A tyrosine on a loop, just ahead of a proline-bearing helix, marks this site on the bacterial arsenate-mycothiol transferase ArsC2. Around it lie small hydrophobic patches and several acidic side chains. The binder is a nanobody of 114 residues.

The target's sequence: MKKRVLFLCTGNSCRSQMGEGLLRHQFGDHFEALSAGSKPSGYVHPKAIEAMAELGIDISDYRSKSINEYVPPAGEQPDLVISVCDSAAEECPTFPGKVERIHIPFDDPAHAEGTEEEIMAVFRRVRDEIKAMVEERFGE

The starting nanobody: QVQLQESGGGLVQAGGSLRLSCAASGSVSSLDYMGWYRQAPGKQREFVAISRDSFTLAAGSVKGRFTISRDNAKNTVYLQMNSLEPEDTAVYYCNVFQGRDGYWGQGTQVTVSA

Structure prediction before any mutation:
Amino acid sequence: MKKRVLFLCTGNSCRSQMGEGLLRHQFGDHFEALSAGSKPSGYVHPKAIEAMAELGIDISDYRSKSINEYVPPAGEQPDLVISVCDSAAEECPTFPGKVERIHIPFDDPAHAEGTEEEIMAVFRRVRDEIKAMVEERFGE
Amino acid sequence: QVQLQESGGGLVQAGGSLRLSCAASGSVSSLDYMGWYRQAPGKQREFVAISRDSFTLAAGSVKGRFTISRDNAKNTVYLQMNSLEPEDTAVYYCNVFQGRDGYWGQGTQVTVSA
């Protein structure tokens, strides 16, 4: 029985999708990786897809979806929610059962400014920070 | 501001092929993403393929059957769709991402009959 870990951000397009992909890739034998948004954008950001593809991880089939899909009776709740931005922590719904919550914020790479290459570098940095967090927290 | 016009959709029998085109008006560079998404009735829009510079990626469900390519001189992206299946039936949307901005076409219908 795998512990269900959900990454939560606002749009479910960048940080939470990368978190889901990284956890599933590295520790999917032990954890069920999930993600959602408080205000889903409806798509996965192409720079997140490219950044993850550079690590050999394909997230192009992932969906941007509402956290409410994981609130009973609509769906099965997670065991742990990791909110990866401040607004997602505030907007996380109440679950009827026991759900652990932790808040580990990362910069929003979708709001990065500069040339396309400078913006892509922010996506890679945030990806690598999330990767390090996933390894530290789940790599016992 | 970018405007997108898809073309090349239609009705095709299973196992057949179609080539979709999407012409972009406005300023689009080879460093911008151009790509394709699709939406079947009653389903959420899903990723199909994307291209930026030398990077390309197709969704696992269409990998090996669909190929994305670009003509940067014409600001046009193509989707070559081979070995079509009824499950590929959808409206296909072209899109461009520039930084934070996403631009979408009106879509072209692809219908694959058994």
């Amino acid at each position: 029985m795998k512990k269900r870990v959900l990454f939560l951000c606002t749009g479910n397009s960048c940080r939470s999708q990368m978190g889901e992909g990284l956890l599933r890739h590295q520790f999917g034998d032990h954890f069920e990786a999930l993600s959602a948004g408080s205000k889903p954008s409806g798509y996965v950001h192409p720079k997140a897809i490219e950044a993850m593809a550079e690590l050999g991880i394909d997230i192009s089939d992932y969906r941007s979806k509402s956290i409410n899909e994981y609130v009973p009776p609509a769906g099965e709740q997670p065991d742990l929610v990791i909110s990866v931005c401040d607004s997602a922590a505030e907007e996380c719904p109440t679950f009827p059962g026991k759900v652990e919550r932790i808040h580990i914020p990362f910069d929003d790479p979708a709001h990065a400014e500069g040339t396309e290459e400078e913006i892509m570098a922010v996506f890679r940095r945030v990806r690598d920070e999330i990767k390090a967090m996933v390894e530290e927290r789940f790599g016992e | 501001q970018v405007q997108l016009q898809e073309s090349g959709g239609g009705l095709v029998q299973a196992g057949g092929s179609l080539r979709l085109s999407c012409a972009a008006s406005g300023s689009v560079s080879s460093l911008d993403y151009m790509g394709w998404y699709r939406q079947a009735p009653g389903k959420q829009r899903e990723f199909v393929a994307i291209s930026r510079d030398s990077f390309t990626l197709a969704a696992g469900s269409v990998k090996g059957r669909f190929t994305i390519s670009r003509d940067n001189a014409k600001n046009t992206v193509y989707l070559q769709m081979n070995s079509l299946e009824p499950e590929d039936t959808a409206v296909y949307y072209c899109n461009v991402f520039q930084g934070r901005d996403g631009y979408w076409g009106q879509g072209t219908q692809v219908t694959v009959s058994a």

Every structure and binding outcome here comes from a prediction, not an experiment. Numbering runs sequentially along each chain rather than following an antibody scheme. All swaps are in the nanobody, and each mutant is made from and compared with the running best, initially the starting design.

Does A58Y/G102I make the association less stable? Yes, it is predicted to be far less stable. Neither Ala58 in CDR2 nor Gly102 in CDR3 has a steady target contact beforehand, so lost contacts cannot explain why the mutant finds no reliable placement.

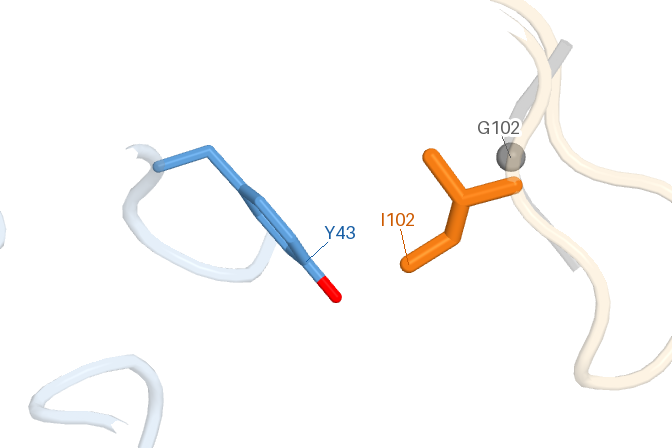
G102I near the target's Tyr43, with the old side chain gray, the new one orange and the target's residues blue. Dashes in these pictures mark polar contacts in a single prediction; a bond that most other predictions lack is treated as absent in the text.

Will R52F/G99A let the nanobody engage the target more strongly? No, far less strongly in the model, which cannot place it confidently. Arg52 in CDR2 forms salt bridges with the target's Glu50 and Glu117, which phenylalanine cannot do. Gly99 in CDR3 makes a backbone hydrogen bond to the target's Glu116. Either swap could be responsible.

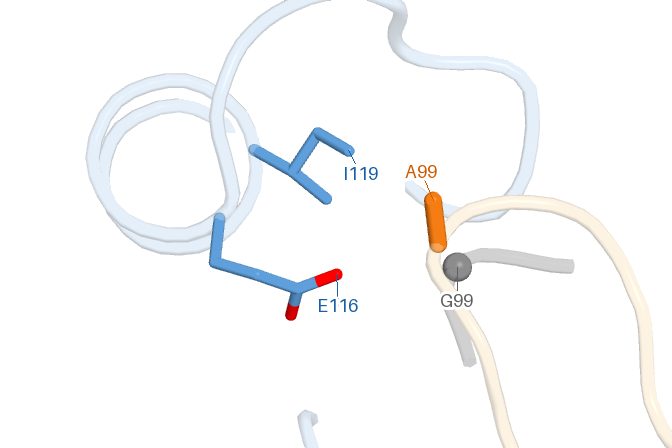
G99A beside the target's Glu116 and Ile119.

Is F55A/F97V deleterious to binding? Yes, severely so by prediction. Phe55 in CDR2 rests on the target's Glu50 and Ala53, while Phe97 in CDR3 covers the target's Tyr43 and Pro46. Removing both rings probably sacrifices too much buried surface, and no dependable complex emerges.

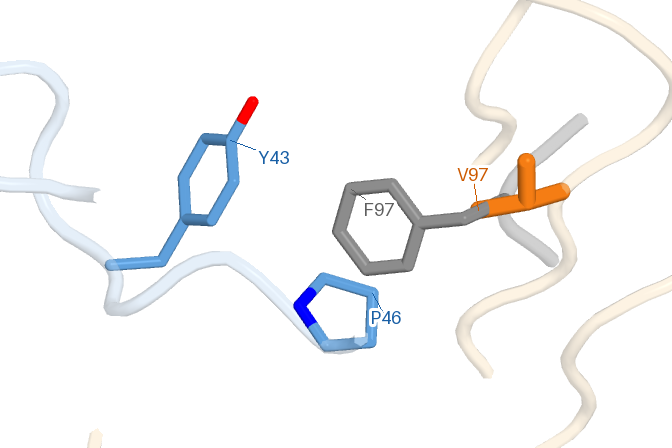
F97V, laid onto the earlier design's pose, by the target's Tyr43 and Pro46.

Does Y33D/F55Y destabilize the association? Yes, the computed stability falls sharply, leaving the pose uncertain. Tyr33 in CDR1 lies against the target's Pro46, Lys47 and Glu50, and hydrogen-bonds to that glutamate. Aspartate would replace the ring with a repelling charge, a likelier culprit than the hydroxyl added at 55, though neither is tested alone.

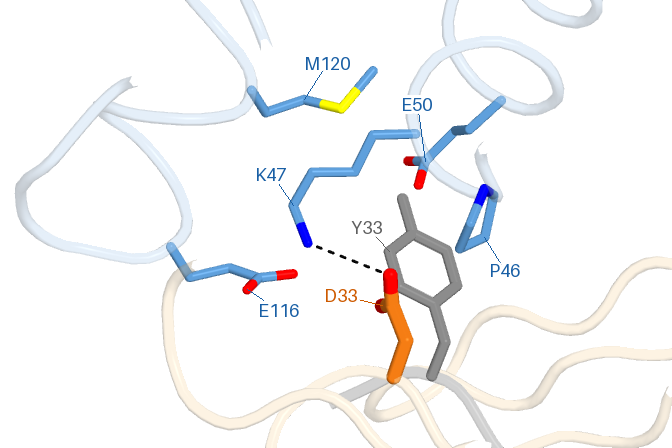
Y33D among the target's Pro46, Lys47, Glu50, Glu116 and Met120.

Will Y33N/F97I strengthen engagement? No, it is expected to be much weaker, with no trustworthy pose. Asparagine is neutral and isoleucine stays hydrophobic, but neither offers a flat face like the two rings that flank the target's Pro46.

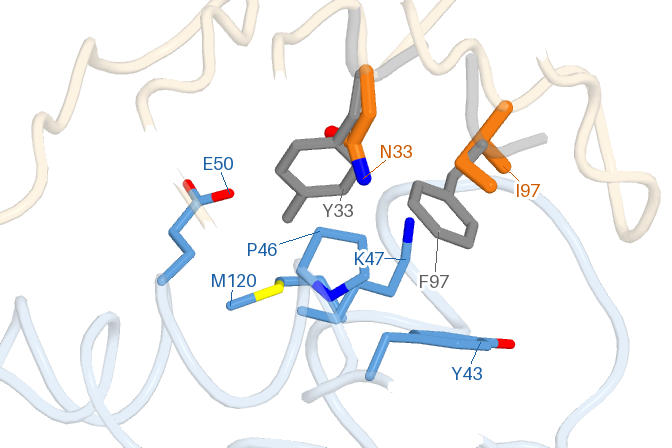
Y33N/F97I, laid onto the earlier design's pose, with the target's Tyr43, Pro46, Lys47, Glu50 and Met120.

Is L31P/F97Q harmful to binding? Yes, the predicted harm is large, and the placement becomes doubtful. Leu31 in CDR1 leans on the target's Glu116, and proline would shorten its reach and constrain the loop. Glutamine at 97 again removes the ring from the target's Tyr43 and Pro46.

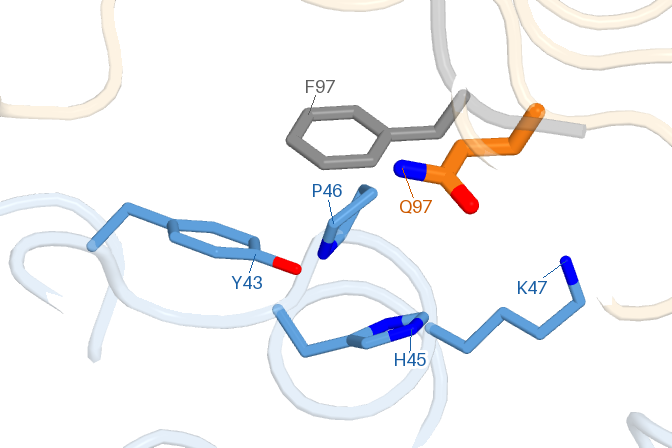
F97Q near the target's Tyr43, His45, Pro46 and Lys47.

Does Y33V/R100F make the complex less stable? Yes, far less stable as modelled, with no settled arrangement. Valine cannot supply Tyr33's hydrogen bond to the target's Glu50. Arg100 in CDR3 lies against the target's His111, and phenylalanine would remove its positive charge from an acidic neighborhood.

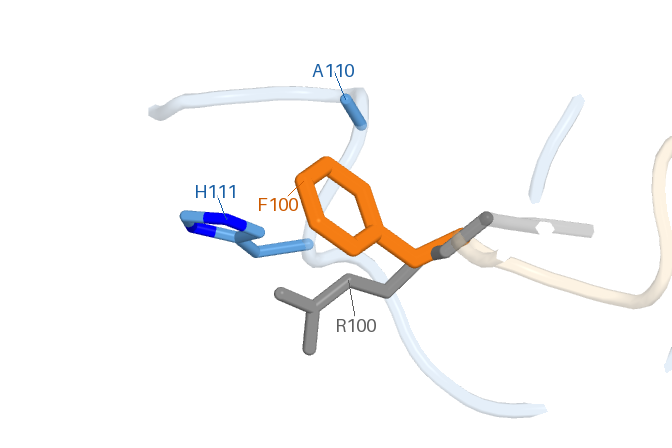
R100F beside the target's Ala110 and His111.

Will Y33W/G99K let the nanobody hold on more strongly? No, the predicted hold is much weaker and the pose unreliable. Tryptophan is aromatic but bulkier than Tyr33, and lacks its hydroxyl. Lysine at 99 might seem suited to the target's Glu116, but any benefit fails to show in this pairing.

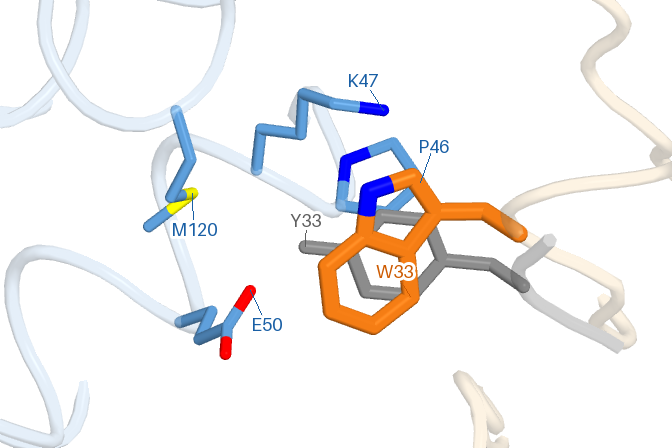
Y33W among the target's Pro46, Lys47, Glu50 and Met120.

Is R52N/G99N deleterious? No, it is predicted to be about neutral, and the running best stays. Asn52 only grazes the target's Glu50, and Asn99 has no steady contact. New interactions may compensate: the nanobody's Asp32, Phe55 and Arg100 reach the target's Lys47, Ile49 and Ala112 backbone, respectively. Arg52's salt bridges therefore appear replaceable, perhaps partly because its charge also sits close to the target's Arg124.

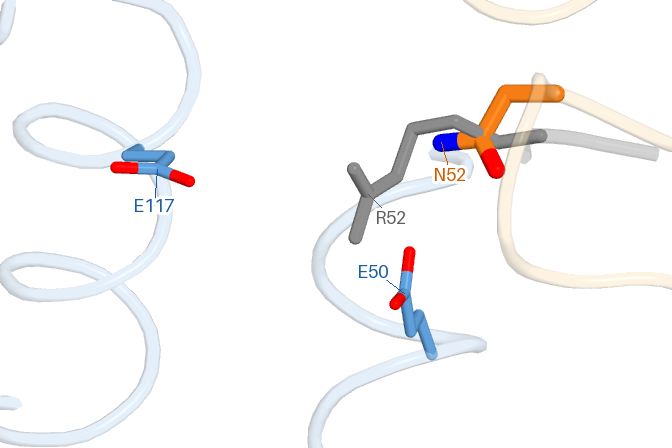
R52N with the target's Glu50 and Glu117.

Does L57P/A59D loosen the association? Yes, the model makes it plainly less stable and gives no firm placement. In CDR2, Leu57 brushes the target's Ile49, Asp58 and Ser60, and Ala59 brushes the target's Ser60 and Asp61. Proline may distort the strand, while aspartate would bring negative charge to an acidic loop.

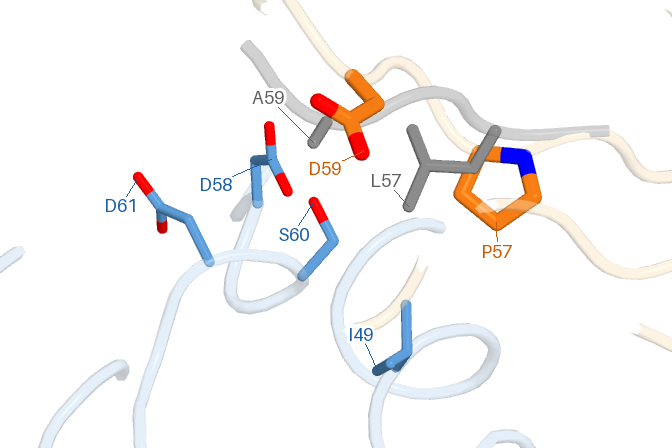
L57P/A59D facing the target's Ile49, Asp58, Ser60 and Asp61.

Will I50V/L57V let the nanobody engage more strongly? Yes, more strongly by prediction, and this mutant becomes the running best. Both CDR2 side chains shrink: Val50 only skims the target's Pro46, where isoleucine packed, and Val57 lightly touches the target's Ile49 and Ser60.

The gains come in the framework. The nanobody's Tyr37 now packs against the target's Tyr43 and hydrogen-bonds to its Val44 backbone, while the nanobody's Gly60 backbone bonds to the target's Asp61. Less bulk may let the surfaces settle together.

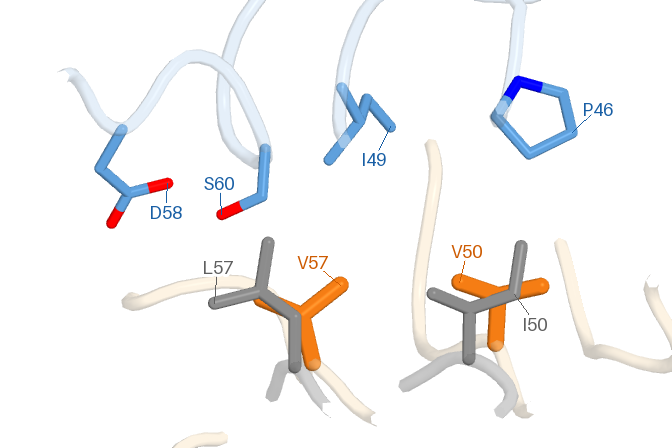
I50V/L57V with the target's Pro46, Ile49, Asp58 and Ser60.

Is D32E/G99Y detrimental to binding? Yes, it is computed to be plainly so. Tyr99 keeps the backbone bond to the target's Glu116 and adds packing on its Ile119. However, Glu32 in CDR1 now presses against Glu116, whose like charge was already near the shorter aspartate. The nanobody's Ser61 also loses a backbone bond to the target's Asp61, and its Arg52 moves near the target's Arg124.

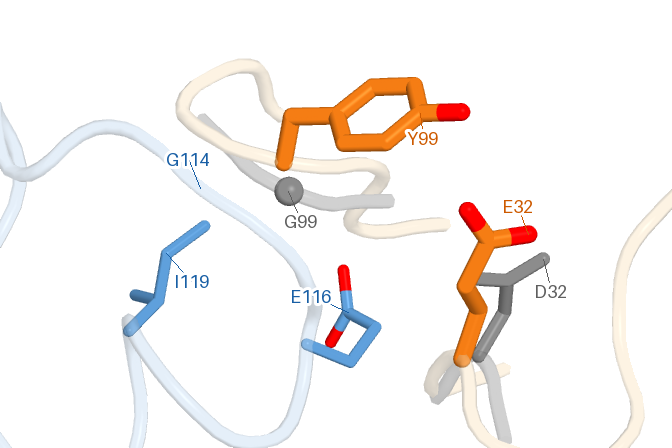
D32E/G99Y near the target's Gly114, Glu116 and Ile119.

Does D32E/G99N make the association less stable? Yes, predicted stability clearly drops. Asn99 preserves the backbone bond, and the nanobody's Val50 packs more closely on the target's Pro46, but Glu32 again meets the target's Glu116. With D32E common to both mutants, charge repulsion is a reasonable suspect, though the swap is never isolated.

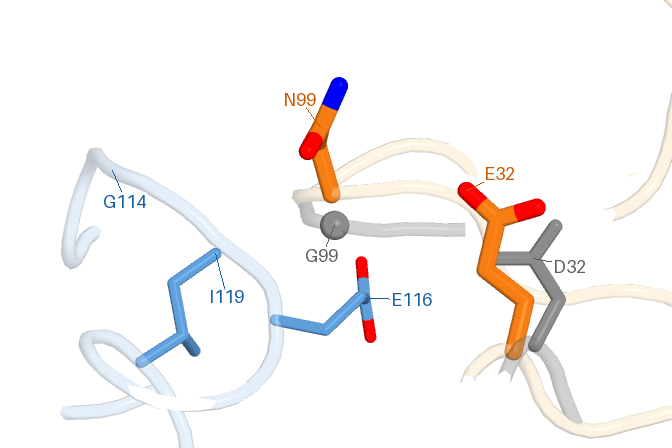
D32E/G99N near the target's Gly114, Glu116 and Ile119.

Will Y33Q/R100Y tighten engagement? No, the model expects it to be far weaker and cannot settle on a pose. In the running best, Arg100 lies along the target's His111, Ala112 and Glu113 and forms a salt bridge with the last. Tyrosine cannot keep that charge pair, and glutamine at 33 gives up the ring against the target's Pro46.

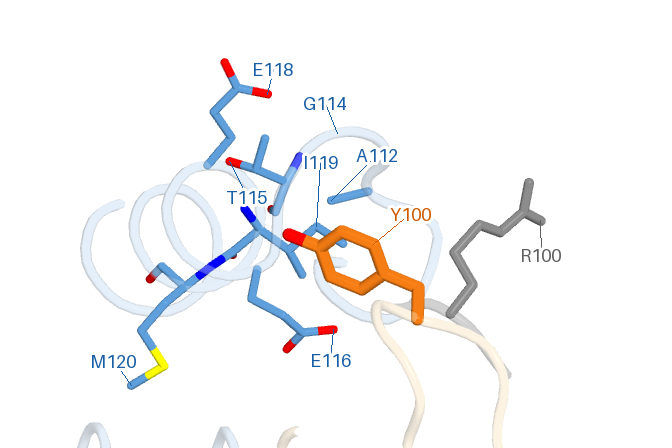
R100Y, laid onto the earlier design's pose, with the target's Ala112, Glu116, Ile119 and neighboring residues.

Is V50I/A59V deleterious to binding? Yes, plainly so in the prediction. Ile50 regains its packing on the target's Pro46, and Val59 packs on the target's Asp61. Yet the nanobody's Gly60 and Ser61 lose their backbone bonds to that aspartate, and its Phe97 loses contact with the target's His45. The added bulk may prop the surfaces apart.

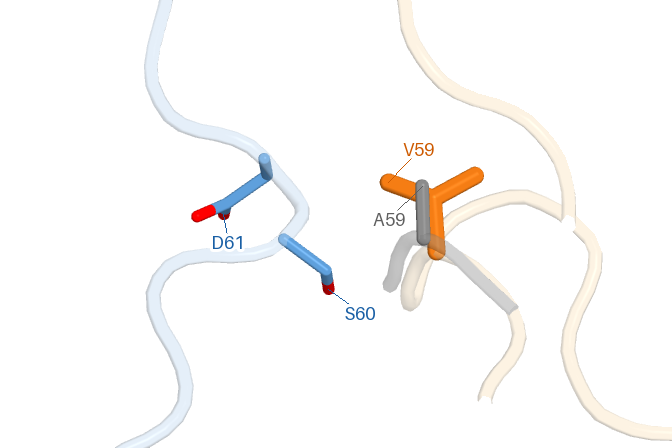
A59V beside the target's Ser60 and Asp61.

Does F55R/F97I destabilize the complex? Yes, the modelled loss is large, and no convincing pose remains. Arginine could in principle pair with the target's Glu50, but it is a poor substitute for a ring over the target's Ala53. Isoleucine at 97 removes the ring spanning the target's Tyr43, His45 and Pro46.

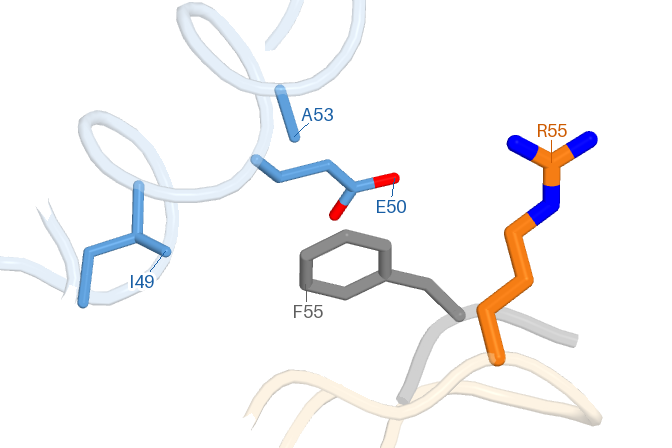
F55R, laid onto the earlier design's pose, by the target's Ile49, Glu50 and Ala53.

Will A58Y/G102I, now added to I50V/L57V, let the nanobody engage more strongly? Yes, predicted engagement is stronger, and this mutant becomes the running best. Ile102 gains hydrophobic packing on the target's Tyr43, while Tyr58, like the alanine before it, only grazes the target's Ser60.

The nanobody's Trp104 gives up its own contact with that tyrosine, its Phe47 leaves the target's Ile49, and its Ser61 loses the bond to the target's Asp61. These same swaps fared very poorly in the starting design, so their value depends on the background, perhaps on how the two valines seat the nanobody.

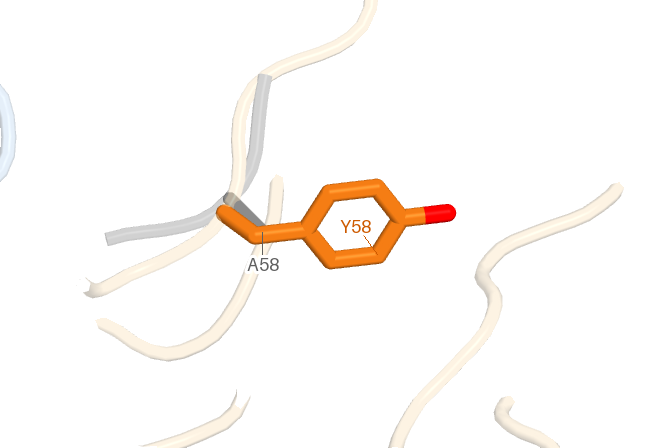
A58Y, with no target residue close enough to be drawn.

The overall best carries I50V/L57V/A58Y/G102I. It is predicted to bind far better than the starting design, with a confidently modelled interface.

Its sequence: QVQLQESGGGLVQAGGSLRLSCAASGSVSSLDYMGWYRQAPGKQREFVAVSRDSFTVYAGSVKGRFTISRDNAKNTVYLQMNSLEPEDTAVYYCNVFQGRDIYWGQGTQVTVSA

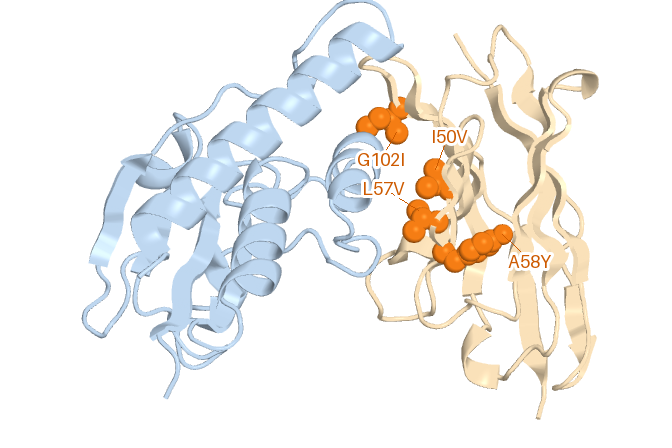
The whole final complex, with the target pale blue, the nanobody pale orange and the side chains that differ from the start as orange spheres.

The predictions favor a binder that covers the target's Tyr43, Pro46 and the adjoining helix with aromatic rings. On the nanobody, that means Tyr33, with its hydrogen bond to the target's Glu50, together with Phe55 and Phe97. Every mutant altering one of these fares far worse, although each carries a second swap. The nanobody's Tyr37 and Ile102 add further cover over the target's Tyr43.

Around this core, the predictions favor polar partners for the target's acids: Arg100 for Glu113, Lys63 for Asp58, and the backbones of Gly60 and Gly99 for Asp61 and Glu116. Arg52 pairs with the target's Glu50 but appears less essential. They also favor compact side chains, with valine at nanobody positions 50 and 57 and alanine at 59. They argue against proline at 31 or 57, a longer acid at 32, an acid at 59, and extra packing that costs backbone hydrogen bonds.